Mutating a nanobody against an NlpE-like protein

The target, an NlpE-like protein: MSKLKIGSLLLFLFLGLNHGFSQTYKFKTTGLSVSVKEGKGKFGDWSELKPVSILVNLDTNKNRIVIYSEVIQLFEIIESLPVEESTTDLVYPFVCKDNNGEDCTLSFITRKKQDNRKQLYVKYEDRVFAYNIVNFE

The starting nanobody, numbered sequentially along its chain: QVQLVEYGGGSVQAGGYLRLSCVASGSTISSDLVGWYRQAPGKERELVASIFPEGTTFYADSVKGRFTISRDNAKNTVYLQMNSLKPEDTAVYYCAAVSLDTDFYNYWGQGTQVTVSS

Predicted complex (target, then binder):
Amino acid sequence: MSKLKIGSLLLFLFLGLNHGFSQTYKFKTTGLSVSVKEGKGKFGDWSELKPVSILVNLDTNKNRIVIYSEVIQLFEIIESLPVEESTTDLVYPFVCKDNNGEDCTLSFITRKKQDNRKQLYVKYEDRVFAYNIVNFE
Amino acid sequence: QVQLVEYGGGSVQAGGYLRLSCVASGSTISSDLVGWYRQAPGKERELVASIFPEGTTFYADSVKGRFTISRDNAKNTVYLQMNSLKPEDTAVYYCAAVSLDTDFYNYWGQGTQVTVSS
């Protein structure tokens, strides 16, 4: 859990939160697109962007992420990976297990060259869910 | 393993109140994340409110300040107090629970109808 202390400070700056230096972050989705692996090779085309309004909770103290889709999707954070920063993106990646014990990576992304818009990627071996997100107060 | 049954649905006029109960049997839900969802005709099911074992709560924007989620672990029950009801609150309300320990399955009740007339 010591690795989360540094990641939490950077995530605080990413989220723009100054309120009590919280380790609990809330987002709301605005859209969802999905890509699935075709055959044994490449991920296919992204699905049509579907407007969705879903609450998302990241709690770095409890090592959990919850996505309140049509079902409760619980993700246990196994490891907070190093923050990835480039000229185009700022990425906070979390190695997780989902409700079914399936391995996945959840990444919170700021797209610096796209007006700092935020996304959440939920990546499995054979599928990726890409959410557009905004801070939820 | 756990079975959930919703109680307290019914018909009320706008401005009224209802209290929904989600009663669990088969095992305790005291260590579960419990949520109330609702589904109106022609719409997707959406979260209304949730409560963690430690008491942390979340609410949809549309119900903040009007609805309160609470739990009574001695009764193995989660409540949704619904005040200042509006016609747009009309939906089937579902209780859902997921364990935070192991066996992270979503368990669902059968739903209870809430109808708010103007």
């Amino acid at each position: 859990m010591s690795k989360l202390k540094i990641g939490s400070l950077l995530l605080f700056l990413f989220l723009g939160l100054n309120h009590g230096f919280s380790q609990t972050y809330k987002f709301k989705t605005t859209g969802l697109s999905v890509s699935v692996k075709e055959g044994k090779g490449k991920f296919g085309d992204w699905s049509e962007l579907k407007p969705v309004s879903i609450l998302v909770n990241l709690d770095t103290n409890k090592n959990r992420i919850v996505i309140y889709s049509e079902v409760i999707q619980l993700f246990e954070i196994i490891e907070s990976l190093p923050v990835e920063e480039s000229t185009t993106d700022l990425v906070y990646p979390f190695v997780c297990k989902d409700n079914n014990g399936e391995d996945c990576t959840l990444s919170f992304i700021t797209r610096k060259k796209q007006d700092n818009r935020k996304q959440l990627y939920v990546k499995y071996e054979d599928r990726v869910f890409a959410y557009n997100i905004v801070n939820f107060e | 393993q756990v079975q959930l049954v919703e109680y307290g649905g019914g018909s009320v006029q706008a401005g009224g109140y209802l209290r929904l109960s989600c009663v669990a049997s088969g095992s305790t839900i005291s260590s579960d994340l419990v949520g109330w969802y609702r589904q109106a005709p022609g719409k997707e099911r959406e979260l209304v409110a949730s409560i963690f074992p430690e008491g942390t709560t979340f609410y949809a924007d549309s119900v903040k300040g009007r609805f309160t989620i609470s739990r009574d672990n001695a009764k193995n029950t989660v409540y949704l107090q619904m005040n200042s009801l509006k016609p747009e609150d009309t939906a089937v309300y579902y209780c859902a629970a997921v364990s935070l320990d192991t066996d992270f399955y979503n368990y669902w009740g059968q739903g209870t109808q809430v109808t708010v007339s103007s």

All structures and effects on binding described here were computed, reflecting how each predicted interface was judged, and none was measured.

The first variant, Glu54→Ala in CDR2, was predicted to weaken binding greatly. In the starting design the glutamate formed a salt bridge with the target's Arg64, although it also lay near the similarly charged Asp59. With alanine, the nanobody could not be placed reliably on the target. The salt bridge was probably worth much more than any relief from repulsion.

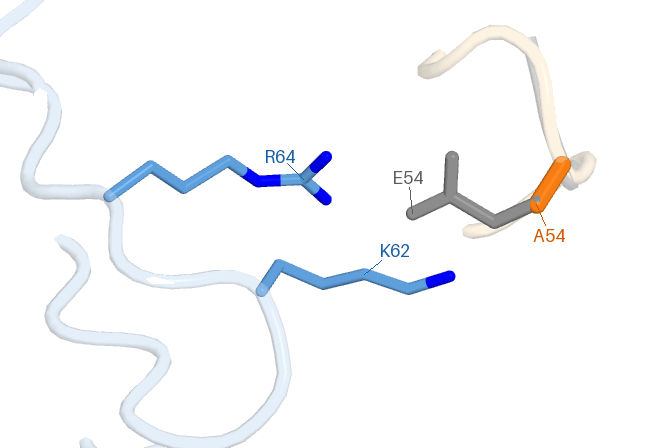
Glu54→Ala overlaid on the starting pose near Lys62 and Arg64, with the old side chain in gray, the new one in orange and target residues in blue. Throughout, dashed lines are the polar contacts of just the one model drawn; a bond that most other predictions lack is treated as absent in the text.

Phe58→Asp, also in CDR2, gave a much poorer predicted binder. The phenyl ring had rested against the target's Lys26 and Asn57, whereas the aspartate touched and hydrogen-bonded to Asn57 and Tyr68. Elsewhere, the nanobody's Tyr37 lost its contacts with target Glu70 and the Val71 backbone. The new polar bonds apparently could not replace a broad aromatic surface.

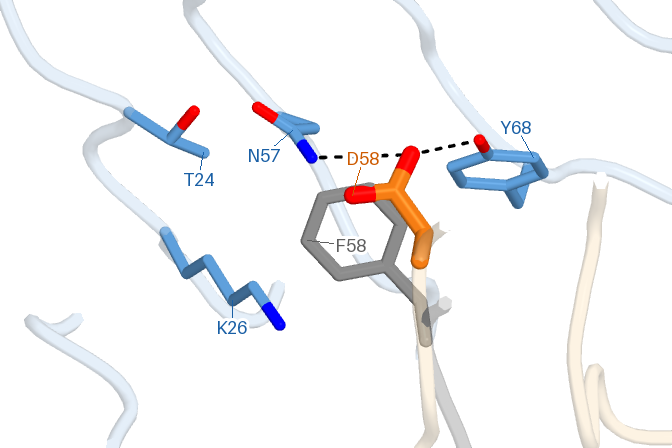
Phe58→Asp with the target's Thr24, Lys26, Asn57 and Tyr68.

With Asn106→Ile in CDR3, the modelled interface deteriorated sharply. The asparagine had leaned on the target's Ile72 and hydrogen-bonded to its backbone. Isoleucine might seem a natural partner for another isoleucine, but its side chain cannot make that bond, which may be why no convincing binding arrangement emerged.

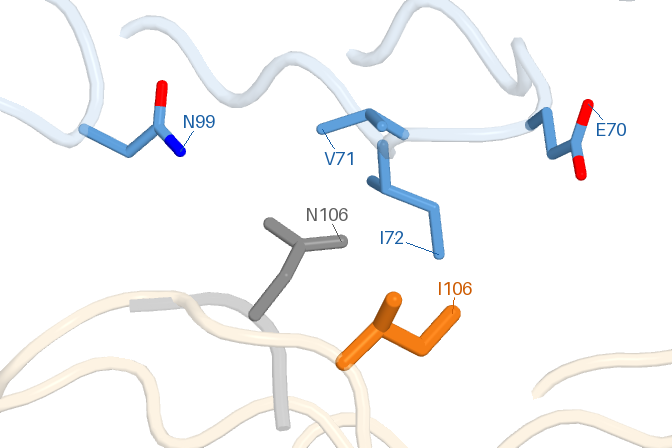
Asn106→Ile beside target residues Glu70, Val71, Ile72 and Asn99.

Phe52→Val in CDR2 was expected to hurt badly. The ring had lain against Arg64 and Val66 on the target's strands, and without it the position of the nanobody became uncertain. Valine is still hydrophobic, but it is short and lacks a flat face to lay along an arginine, so greasiness alone did not appear to be enough.

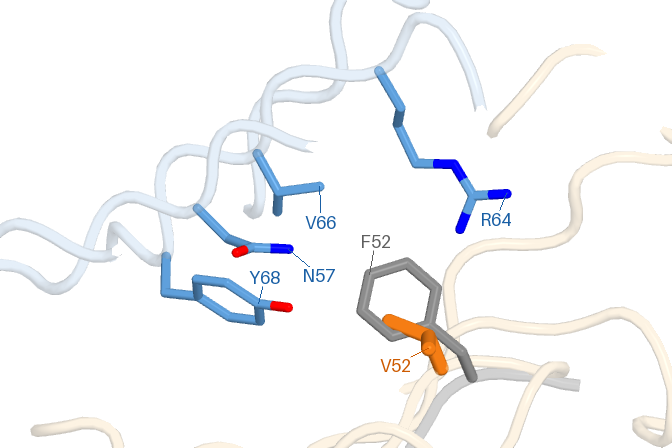
Phe52→Val with Asn57, Arg64, Val66 and Tyr68 of the target.

Asn106→Gln was predicted to strengthen binding. Glutamine carries the same amide on a chain one carbon longer, and it kept the hydrogen bond to the target's Ile72 backbone while also reaching the backbone of Glu70. The nanobody settled a little differently: its Leu33 left Val66 and Tyr68 for Ile72, its Glu54 met Lys62, and its Phe58 met Leu55. The longer reach plausibly explained the gain, though the repositioning may have contributed. This became the best design so far, and Gln106 was carried forward.

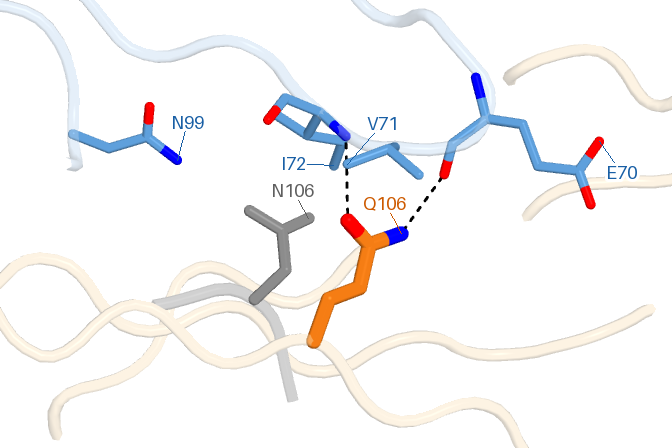
Asn106→Gln and the target's Glu70, Val71, Ile72 and Asn99.

Phe58→Asp, now made on the Gln106 design, was expected to hurt severely. Here the ring had covered the target's Lys26, Leu55, Asn57 and Tyr68. Aspartate formed a salt bridge with Lys26 and hydrogen bonds with Asn57 and Tyr68, but it did not touch Leu55, and the nanobody's Leu47 lost that leucine too. Tyr37 of the nanobody also gave up its bond to the Ser69 backbone. Even a well-paired charge seemed a poor trade for the ring, as can happen when a carboxylate must shed water to enter an interface.

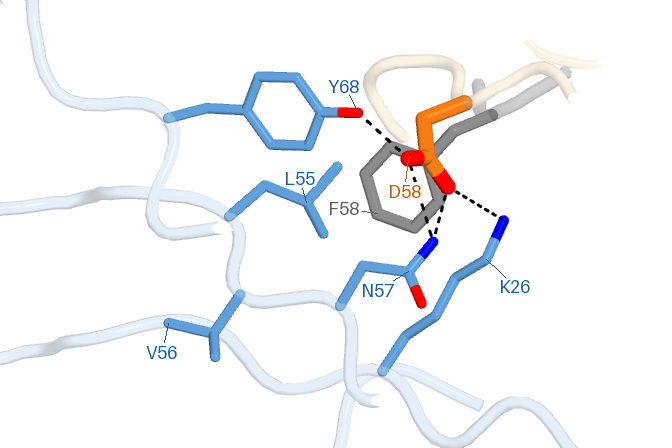
Phe58→Asp among target residues Lys26, Leu55, Val56, Asn57 and Tyr68.

Next door in CDR2, Thr57→Ile made a far poorer predicted binder than the best design so far. Neither side chain touched the target consistently. Even so, the nanobody's Leu33 lost contact with Ile72, its Tyr37 with the Ser69 backbone and its Trp108 with Glu70. The threonine may have helped to shape CDR2, but the contacts did not reveal how the effect spread.

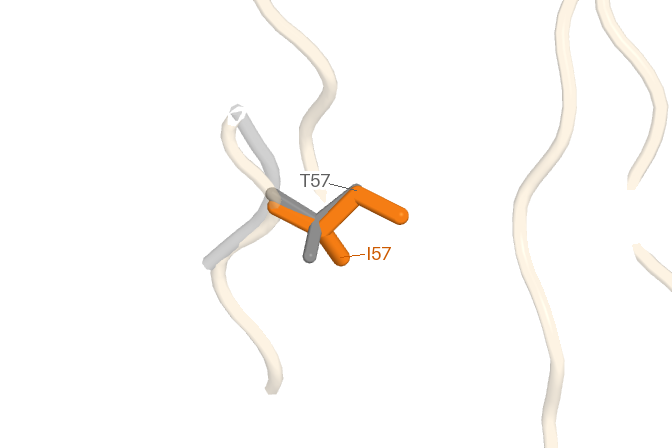
Thr57→Ile, with no target residue near enough to be drawn.

The modelled interface deteriorated greatly with Gln106→Val. The glutamine's hydrogen bonds to the target backbone at Glu70 and Ile72 were beyond valine's chemistry, and the prediction no longer settled on a trustworthy complex. Together with the earlier isoleucine, this suggested that a branched hydrocarbon was a poor match for a stretch of exposed backbone needing a polar partner.

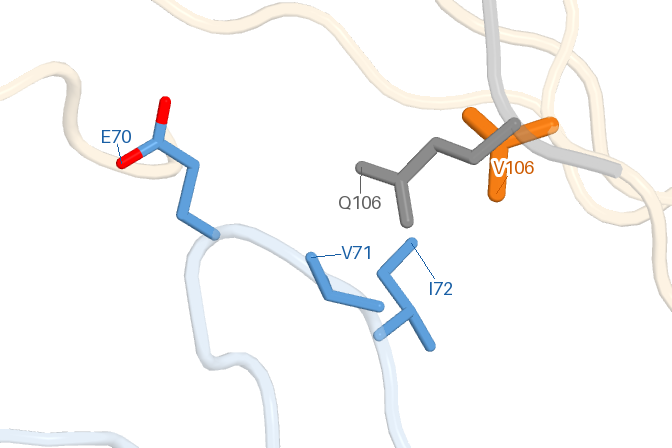
Gln106→Val next to Glu70, Val71 and Ile72 of the target.

Phe104→Val in CDR3 was predicted to weaken binding, though less drastically. Phenylalanine had touched the target's Val71 and Asn99, and valine retained only Asn99. The nanobody's Leu33 also slipped off Ile72, while its Gln106 moved against that residue. The smaller side chain probably covered less of the target without upsetting the overall docking.

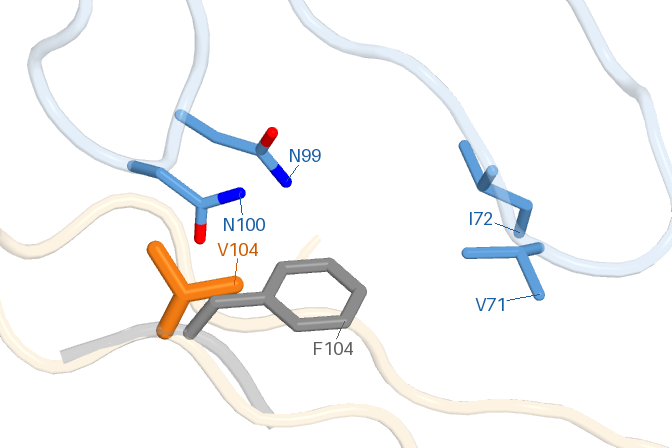
Phe104→Val with the target's Val71, Ile72, Asn99 and Asn100.

Asp32→Phe in CDR1 yielded a better predicted binder. Neither residue made a persistent contact with the target, so the effect was presumably indirect. The nanobody's Phe52 added Val66 and Leu74 to its partners and its Arg45 came against Glu70, while its Leu100 left Leu74 and its Phe104 left Val71. Removing a charge or adding a ring may have altered how the loops sat together, but the contacts gave no firm explanation. Phe32 was kept alongside Gln106 in the best design so far.

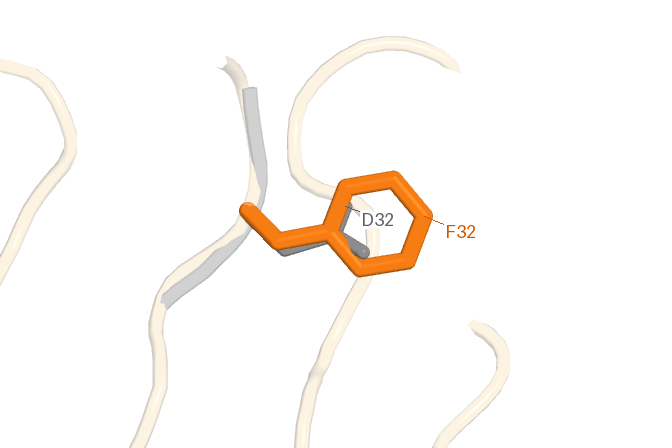
Asp32→Phe, which has no target residue close enough to show.

Ser50→Arg in CDR2 was expected to do a great deal of harm. The small serine had sat against the target's Tyr68 and hydrogen-bonded to it, and the arginine variant produced no dependable model of the complex. The nanobody's Leu47 and Phe58 also touched that tyrosine, so there was probably little room for a long, charged side chain.

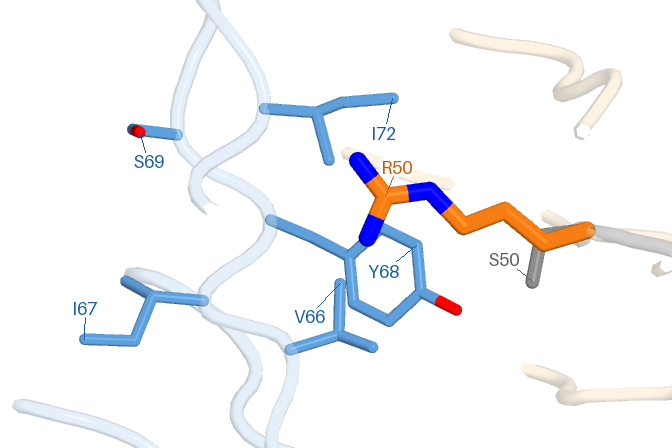
Ser50→Arg overlaid on the earlier pose, with target residues Val66, Ile67, Tyr68, Ser69 and Ile72.

Phe52→Arg was predicted to weaken binding drastically. By now the ring spanned the target's Arg64, Val66 and Leu74, and with arginine no clear docking was found. The mutation would put a positive charge beside another arginine and against hydrophobic side chains. Since valine had also fared poorly, the site seemed to call for something both large and nonpolar.

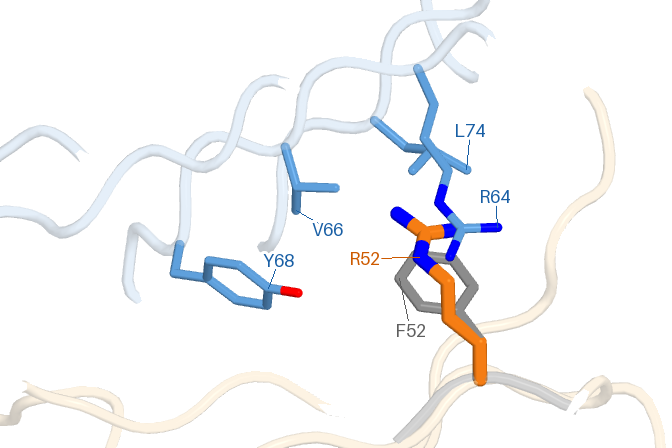
Phe52→Arg superposed on the earlier pose, near the target's Arg64, Val66, Tyr68 and Leu74.

Glu54→Asn gave a much poorer predicted binder. The glutamate had been lying against the target's Lys62 while maintaining its salt bridge with Arg64. Asparagine is polar, but both shorter and neutral, and it left the nanobody without a well-defined place on the target. Either the lost reach or the lost charge could have been responsible.

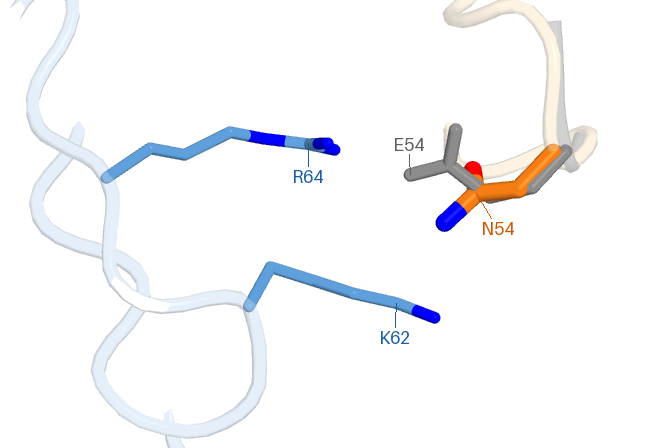
Glu54→Asn set onto the earlier pose beside Lys62 and Arg64 of the target.

Glu54→Gln, too, was expected to hurt greatly. Glutamine nearly matches glutamate in size and shape and could in principle still hydrogen-bond near the target's Lys62 and Arg64, yet the modelled complex was again unreliable. This close comparison pointed to the negative charge itself as what suited that basic patch.

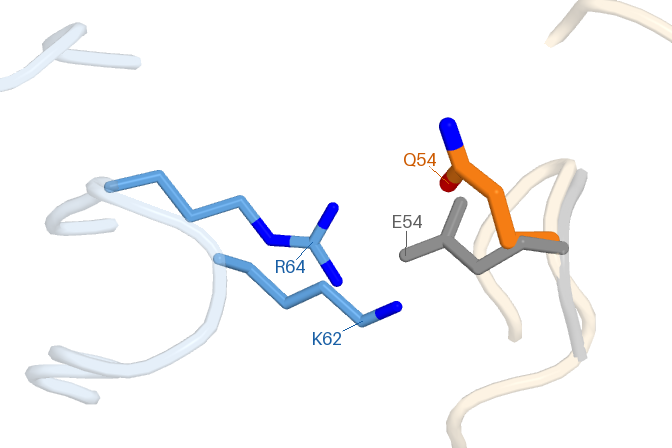
Glu54→Gln overlaid on the earlier pose, with the target's Lys62 and Arg64.

With Gln106→His, the modelled interface deteriorated markedly. Histidine kept the hydrogen bond to the target's Ile72 backbone and touched Val71, but lost the bond to Glu70 and the close fit against Ile72. The nanobody's Tyr37 parted from Ser69 and Ile72, and its Arg45 from Glu70, while its Tyr59 and Asp61 found new polar contacts with Lys26. Asparagine had also lacked the Glu70 bond, so that loss was probably only part of the story. The rigid ring may have fitted this spot less well than an amide and displaced its neighbors.

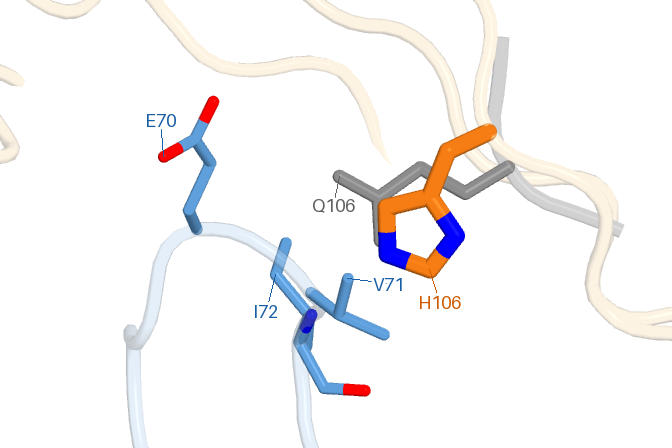
Gln106→His with target residues Glu70, Val71 and Ile72.

Glu54→Trp was predicted to weaken binding severely. An indole ring can lie against lysine or arginine side chains, but it cannot reproduce the salt bridge to the target's Arg64, and no credible complex was obtained. As with alanine, asparagine and glutamine, the missing charge was the simplest explanation, with bulk a possible further burden.

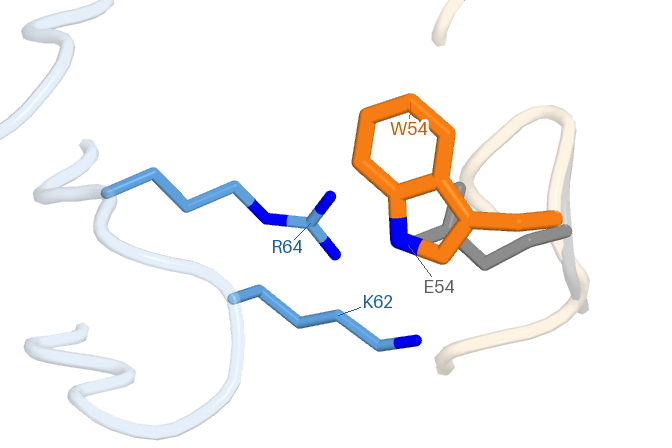
Glu54→Trp placed on the earlier pose near the target's Lys62 and Arg64.

The best design overall carried Asp32→Phe/Asn106→Gln. It was a better predicted binder than the starting nanobody, and its interface was modelled with confidence.

Its sequence: QVQLVEYGGGSVQAGGYLRLSCVASGSTISSFLVGWYRQAPGKERELVASIFPEGTTFYADSVKGRFTISRDNAKNTVYLQMNSLKPEDTAVYYCAAVSLDTDFYQYWGQGTQVTVSS

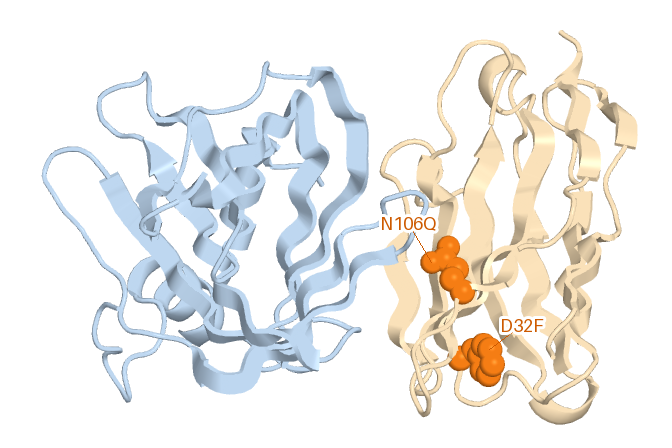
The whole final complex, with the target in pale blue, the nanobody in pale orange and the side chains that differ from the start as orange spheres.

Taken together, the predictions favored a binder that covered the target's strands with aromatic rings and met its polar features precisely. In CDR2 that meant Phe52 over the target's Arg64, Val66 and Leu74, Phe58 over Lys26, Leu55, Asn57 and Tyr68, a small Ser50 hydrogen-bonded to Tyr68, and a negatively charged Glu54 paired with Arg64. In CDR3 they favored an amide at position 106, preferably glutamine, to reach the target backbone at Glu70 and Ile72, and phenylalanine over valine at 104, near Leu74 and Asn99. The nanobody's Leu33, Tyr37 and Val98 also gathered around Ile72, and its Leu47 lay against Leu55 and Tyr68, although these positions were never varied.

The predictions disfavored removing the charge at binder position 54, replacing the interface rings with small or charged side chains, crowding position 50 with arginine, and putting a branched hydrocarbon or histidine at 106. New hydrogen bonds, and even a new salt bridge, did not guarantee a better modelled interface. Positions without direct target contact mattered as well, with phenylalanine preferred to aspartate at 32 and threonine to isoleucine at 57, for reasons the contacts left open.